# Shaping a nanobody against a DUF2513 protein

The target is a DUF2513 domain-containing protein from Bacteroidota: MERKKITLIELPELEAEILQLCIFPEAFESIVDEVLTEKKESVIADAVKNLLHYKLLIAANHQNSMSWIYDSDKMRESSFKATADGVEWMEANGQV

The starting binder is a 119-residue nanobody: QVQLQESGGGLVQAGGSLRLSCAASGSISSNTYVGWYRQAPGKEREFVAAIFSGGKTRYRDSVKGRFTISRDNAKNTVYLQMNSLKPEDTAVYYCAAVLVVDGELNDYWGQGTQVTVSS

Modelled complex:
């Protein structure tokens, strides 16, 4: 089912921060370095996974599809980019 | 489509200042994110500063306090004021913008402007 009301989802502060960092593709290591509110990589990875689940991010270095897949090793080799839904979420939720 | 044109680069002594401009040709809505990125030879492109349509700003830690991003909506232009320049700021500086039109994300890059900081 298409989620026309995606902008109504409430995101924790960390997820909102990550979304802002990823307007253009950002490598996972860069996200870890630049995030201000969290220092544990595993917590940042979980936040990225949640944003992928809501389709507010996609993996920018994967071809053809939103093929983010399961594996923390692949996350470290990946970059992430906000989707149109992600940008619209930021606009609707005062993150701009 | 939106086109971005950077200007204001050049050669400057360490400790000096430059002001970069990113002029947009074509309409930019209030939903535009505009960012500055830079790339030195042999290095990956890196984030420098950004301004969101609502006025929120972000800076790379190494430029915080030295660089200021601002926007003049009447001129459809974003500026990067660079003070206290250091040789490590030497790079090609790129302006980038993001727009969502009809539910589709569009991103745009300028051609870049060279900034060279001599010691």
């Amino acid at each position: 089912m298409e989620r026309k009301k995606i902008t109504l989802i409430e995101l924790p502060e960390l997820e909102a921060e990550i979304l802002q960092l990823c307007i253009f593709p950002e490598a996972f290591e860069s996200i870890v370095d630049e995030v201000l509110t969290e220092k544990k990589e595993s917590v940042i990875a979980d936040a990225v996974k949640n944003l992928l689940h809501y389709k507010l991010l996609i993996a920018a270095n994967h071809q053809n599809s939103m093929s983010w897949i399961y594996d923390s090793d692949k996350m470290r080799e990946s970059s992430f980019k906000a989707t149109a839904d992600g940008v619209e979420w930021m606009e609707a939720n005062g993150q701009v | 489509q939106v086109q971005l044109q950077e200007s204001g680069g050049g050669l400057v002594q360490a400790g000096g200042s430059l002001r970069l401009s990113c002029a947009a040709s074509g309409s930019i809505s209030s939903n535009t994110y505009v960012g500055w990125y830079r790339q030195a030879p042999g290095k990956e492109r890196e984030f420098v500063a950004a301004i969101f349509s609502g006025g929120k700003t972000r800076y790379r830690d190494s430029v915080k306090g030295r660089f200021t991003i601002s926007r003049d909506n009447a001129k459809n232009t974003v500026y990067l004021q660079m003070n206290s320049l250091k040789p490590e700021d030497t790079a090609v500086y790129y302006c980038a913008a993001v727009l969502v039109v009809d539910g589709e994300l569009n991103d745009y890059w300028g051609q870049g402007t060279q900034v060279t900081v001599s010691s």

The site centres on the target's Ile23–Phe24–Pro25 loop, with Lys81 on a nearby strand, Gln20, Ala84 and Val87 on helices, and Val96 at the chain's end. The nanobody meets it with its framework and all three binding loops, CDR1 to CDR3. Numbering runs sequentially along each chain, without an antibody scheme.

Every structure and outcome here is computed, not measured. Each candidate is built on the best design so far and compared with it.

## CDR3 and CDR1 around the central loop

Q: How does V98A, in CDR3, affect the bound state?

A: It is predicted to stabilise it, and the replacement is carried forward. Val98 lies against the target's Ile23 and Phe24, while alanine keeps only Phe24. Elsewhere, the binder's Tyr37 gains a hydrogen bond to target Glu26, and its Arg58 gains one to the backbone of target Glu34. Binder Leu105 trades the target's Thr83 and Ala84 for Ile23, and binder Val100 leaves target Glu88. The smaller side chain may let the surrounding surfaces settle together.

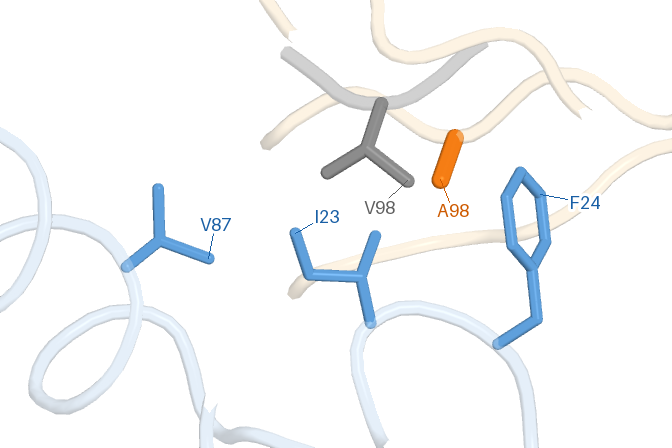
V98A beside target Ile23, Phe24 and Val87, with the old side chain gray, the new one orange and the target's residues blue. These views use one predicted model apiece and draw its polar contacts as dashes; the text follows the consensus of the predictions, so the two can differ.

Q: Is a candidate with T32V in CDR1 and D107N in CDR3 predicted to bind more strongly?

A: No, it appears comparable and is set aside. Val32 reaches target Val87, where threonine has no lasting partner. Asp107 touches the target's Pro25 and forms a salt bridge with its Lys81. Neutral asparagine instead meets target Phe24 and hydrogen-bonds to the backbone of Ile23, which suits an amide able to donate a hydrogen.

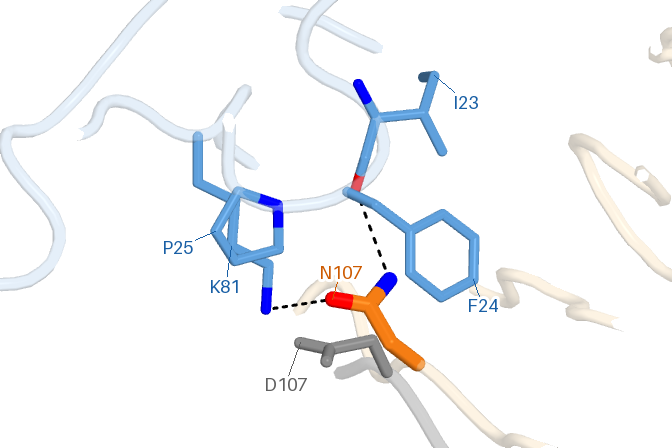
D107N with target Ile23, Phe24, Pro25 and Lys81.

Q: Does T32V alone compromise binding?

A: Yes, predicted binding suffers. Neither side chain holds a steady contact here, and binder Arg58 loses its hydrogen bond to the target's Glu34 backbone. Set beside the previous candidate, this suggests that D107N offsets a cost of T32V.

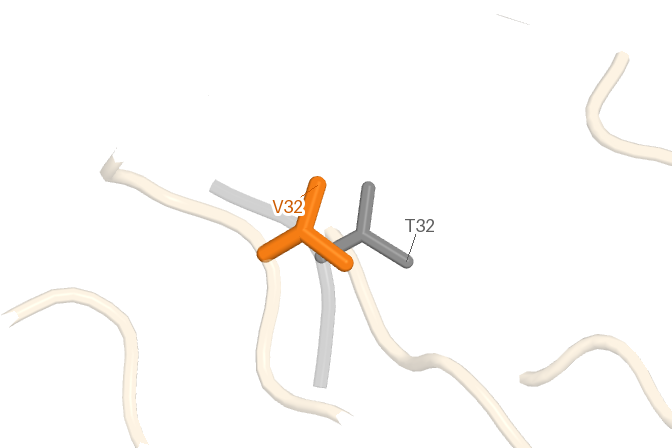
T32V, with no target residue near enough to draw.

## The flanks at target Val96 and Lys81

Q: What does G54L, in CDR2, do to the bound state?

A: It destabilises the modelled complex. Gly54 only grazes target Val96, and leucine makes fuller contact. However, binder Arg58 loses both its salt bridge to target Glu17 and its bond to the Glu34 backbone, so the local gain may come at the expense of CDR2's placement.

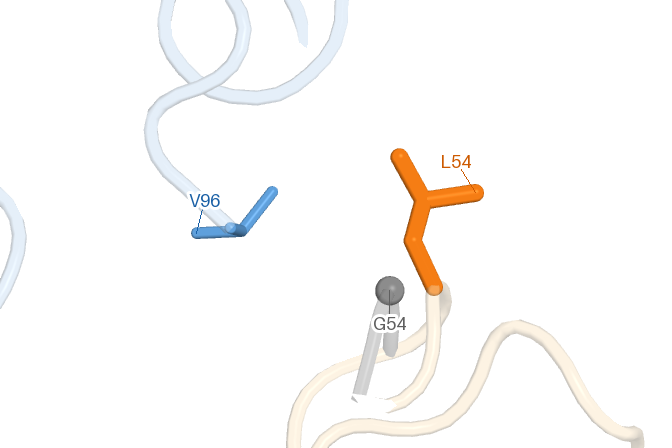
G54L next to target Val96.

Q: Do A97V and L105I, both in CDR3, strengthen binding?

A: No, it is predicted to weaken. Position 97 stays at the fringe of target Phe24. Ile105 keeps the backbone hydrogen bond to target Lys81 but exchanges the target's Ile23 and Ala82 for Thr83 and Ala84. The binder's Lys56 and Val100 also lose target Val96 and Ala84, respectively. Either replacement could be responsible.

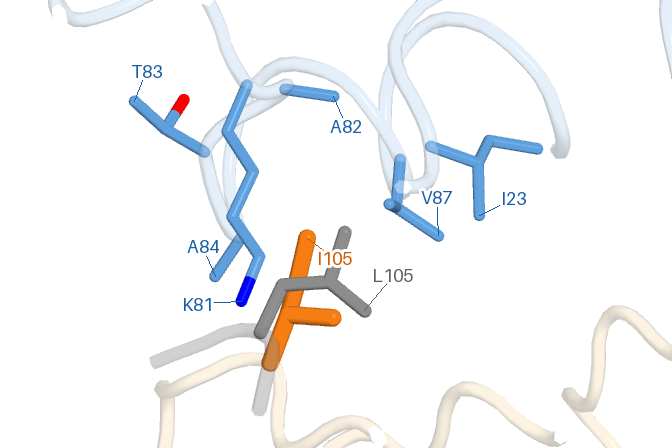
L105I among target Ile23, Lys81, Ala82, Thr83, Ala84 and Val87.

## CDR1 facing target Ile23 and Phe24

Q: Does Y33I compromise binding relative to the best design so far?

A: Yes, according to the prediction. Tyr33 spans the target's Ile23, Val87 and Val96 and hydrogen-bonds to its Glu91. Isoleucine, shorter and without a hydroxyl, retains only Ile23. It appears to give up those contacts with nothing in return.

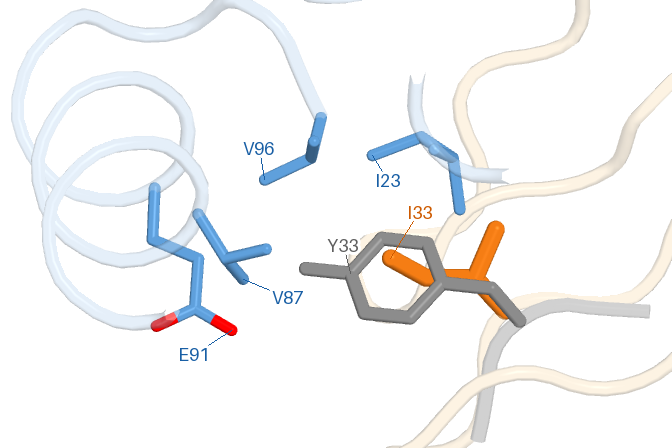
Y33I with target Ile23, Val87, Glu91 and Val96.

Q: How does the bound state respond to G35I?

A: It is predicted to be greatly destabilised. Gly35 just brushes target Phe24, whereas isoleucine presses against it. A hydrophobic side chain beside an aromatic ring is often welcome, but this one may fill space the ring needs.

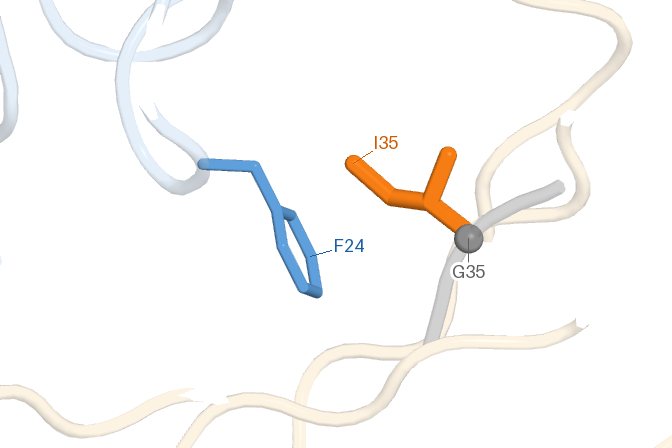
G35I beside target Phe24.

## Along CDR2 and CDR3

Q: Is the candidate combining G54V and A97M expected to bind more strongly?

A: No, it is expected to bind far more weakly. Val54 rests on target Val96, and Met97 hardly reaches target Phe24. Binder Leu105 loses the target's Ile23 and Ala82, along with its backbone hydrogen bond to Lys81. CDR3 may be displaced, though neither replacement can be singled out.

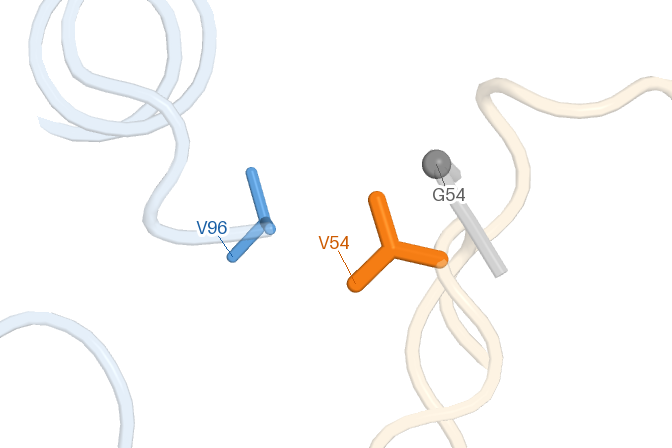
G54V next to target Val96.

Q: Does pairing G103E with D107N compromise binding?

A: No, predicted binding matches the best design so far, which stays in place. Position 103 skims target Ala84 either way. Asn107 again exchanges the salt bridge with target Lys81 for a bond to the Ile23 backbone, while staying against Pro25. That salt bridge looks replaceable.

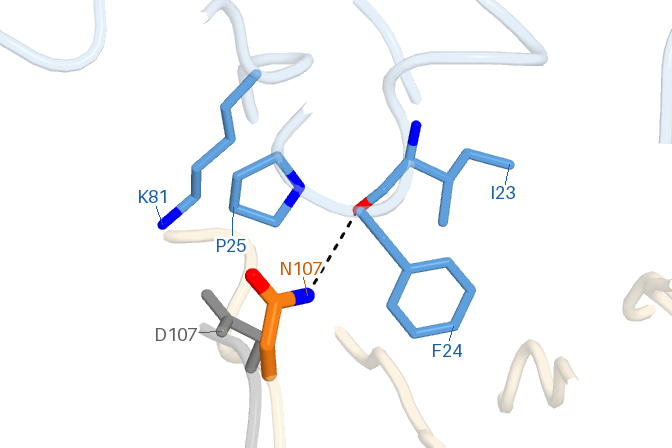
D107N amid target Ile23, Phe24, Pro25 and Lys81.

Q: What is the impact of V100W with D107E on the bound state?

A: Its computed stability is about the same, and neither replacement is kept. Val100 touches target Ala84, whereas the larger tryptophan covers Val87, Glu88 and Glu91, hydrogen-bonding to the last. Glu107 meets target Phe24 in place of Pro25 and Lys81.

The whole binder shifts. Its Asp61 gains hydrogen bonds to target Glu34 and Thr37, its Tyr37 loses the bond to target Glu26, and its Phe52 and Lys56 leave target Val96. Gains and losses seem to cancel.

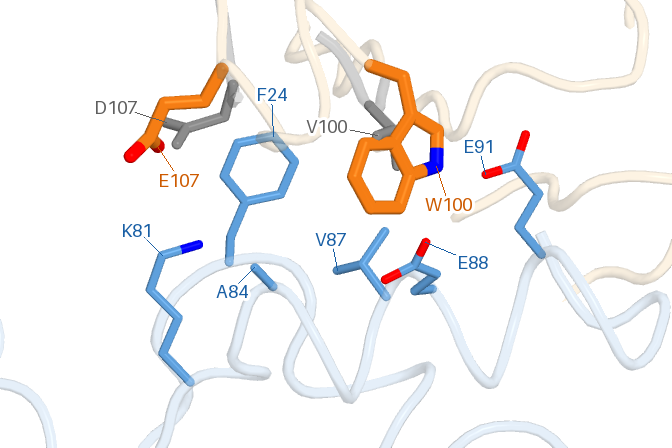
V100W and D107E, with the old binder laid onto the new pose, near target Phe24, Lys81, Ala84, Val87, Glu88 and Glu91.

## Binder positions around target Ile23

Q: Do Y33I in CDR1 and G55M in CDR2 give stronger binding?

A: No, modelled binding is weaker. Ile33 again holds only target Ile23, and Met55 finds no steady partner where glycine grazes target Val96. Binder Lys56 loses Val96 too, and binder Arg58 loses its bond to target Glu34. The outcome resembles that of Y33I alone.

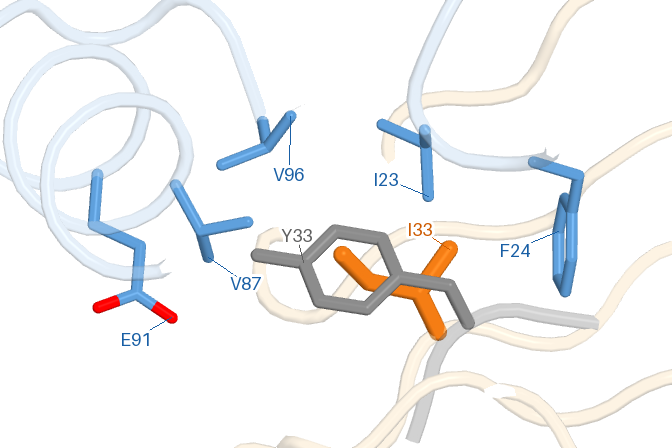
Y33I with target Ile23, Phe24, Val87, Glu91 and Val96.

Q: Does Y33A with D107N compromise binding?

A: No, it is a large predicted improvement, and both replacements are carried forward alongside V98A. Ala33 gives up the tyrosine's contacts and sits against target Phe24. Neighbouring Thr32 now reaches the target's Ile23 and Val87, although binder Val100 loses target Ala84. Asn107 drops the salt bridge, bonds to the target's Ile23 backbone and lies against Phe24 and Pro25.

Alanine may let CDR1 approach in a way that bulkier isoleucine cannot. Neither replacement is tested alone, however, so the credit belongs to the pair.

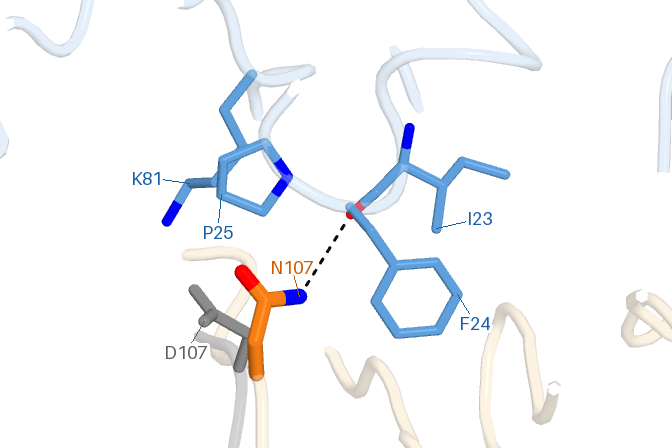
D107N beside target Ile23, Phe24, Pro25 and Lys81.

Q: How does N107L affect the bound state?

A: It is predicted to destabilise it. Leucine is similar in size and still touches target Phe24 and Pro25, but its side chain cannot hydrogen-bond to the Ile23 backbone. This suggests that the amide's bond matters beyond simply filling the space.

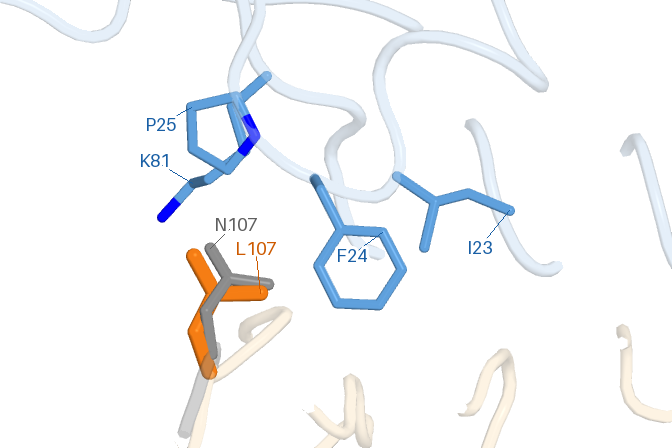
N107L with target Ile23, Phe24, Pro25 and Lys81.

## CDR2 and the target's C-terminal tail

Q: Is the F52Y candidate predicted to bind more strongly?

A: No, it appears comparable, so Phe52 stays. Both rings lie against the target's Gln20, Ile23 and Val96, and the added hydroxyl finds no hydrogen-bond partner on the target.

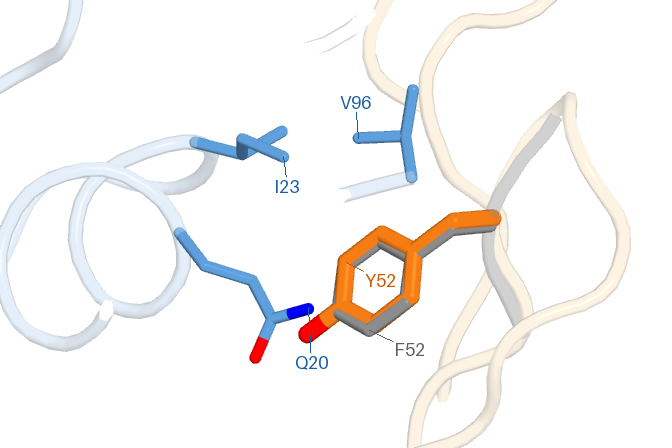
F52Y among target Gln20, Ile23 and Val96.

Q: Do G54F and K56H together compromise binding?

A: Yes, the prediction is for weaker binding. Phe54 adds contact with target Glu91 and Val96. His56 keeps Val96 but lacks the hydrogen bond that the longer lysine makes to the target's Gly94 backbone. The cost could lie in that lost bond, the bulk at 54, or both.

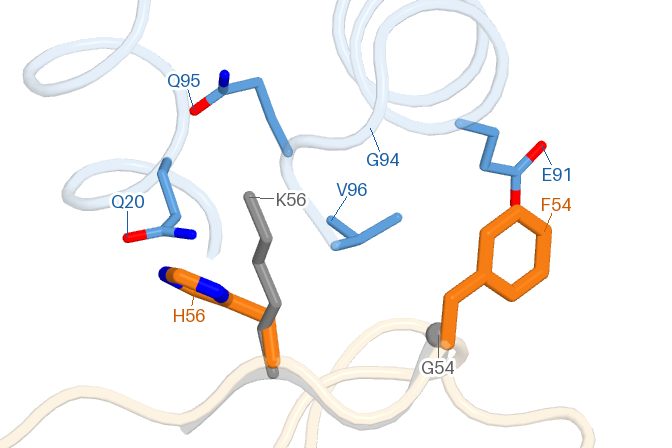
K56H and G54F near target Gln20, Glu91, Gly94, Gln95 and Val96.

Q: What does G54I do to the bound state?

A: The modelled complex is less stable. Ile54 and binder Thr32 both gain contact with target Val96, while binder Lys56 loses it. As with leucine, a larger side chain at 54 seems to disturb other contacts, perhaps because the loop depends on glycine's small size or backbone freedom.

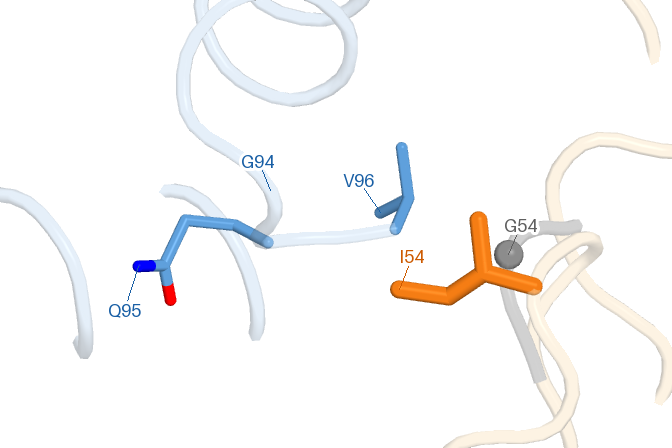
G54I beside target Gly94, Gln95 and Val96.

## What this target wants from a binder

The best design overall carries Y33A, V98A and D107N. It is predicted to bind far better than the start, with a confidently modelled interface.

Its sequence is: QVQLQESGGGLVQAGGSLRLSCAASGSISSNTAVGWYRQAPGKEREFVAAIFSGGKTRYRDSVKGRFTISRDNAKNTVYLQMNSLKPEDTAVYYCAAALVVDGELNNYWGQGTQVTVSS

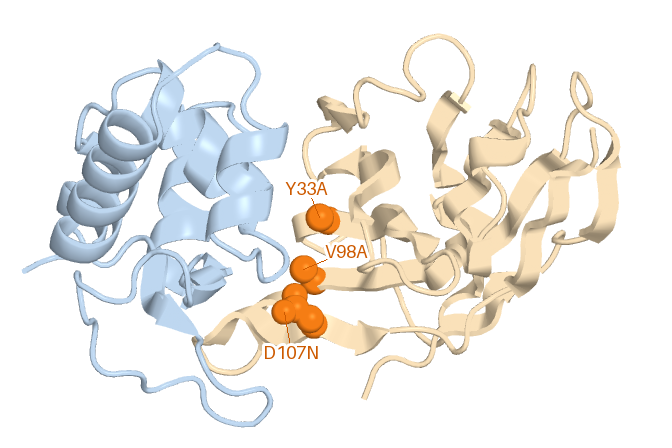
The whole final complex, with the target pale blue, the binder pale orange and the side chains changed by Y33A, V98A and D107N as orange spheres.

The predictions favour room for the target's Phe24, provided by the binder's small Ala33, Gly35, Ala96 and Ala98, with Tyr37 alongside. They favour asparagine at 107, bonded to the target's Ile23 backbone, and support alanine at 33 as its partner. Around this centre, binder Thr32, Val100, Leu105 and an aromatic ring at 52 cover the hydrophobic patch of target Ile23, Val87 and Val96.

The favoured design also has polar links from binder to target: Tyr37 to Glu26, Lys56 to the Gly94 backbone, Arg58 to Glu17 and the Glu34 backbone, and Arg60 to Glu34. Their individual contributions are not isolated.

On the binder, the predictions argue against isoleucine at 33 or 35, valine alone at 32, leucine at 107 and bulky hydrophobic residues in place of Gly54. Here they reward a close fit that preserves hydrogen bonds more than added hydrophobic bulk.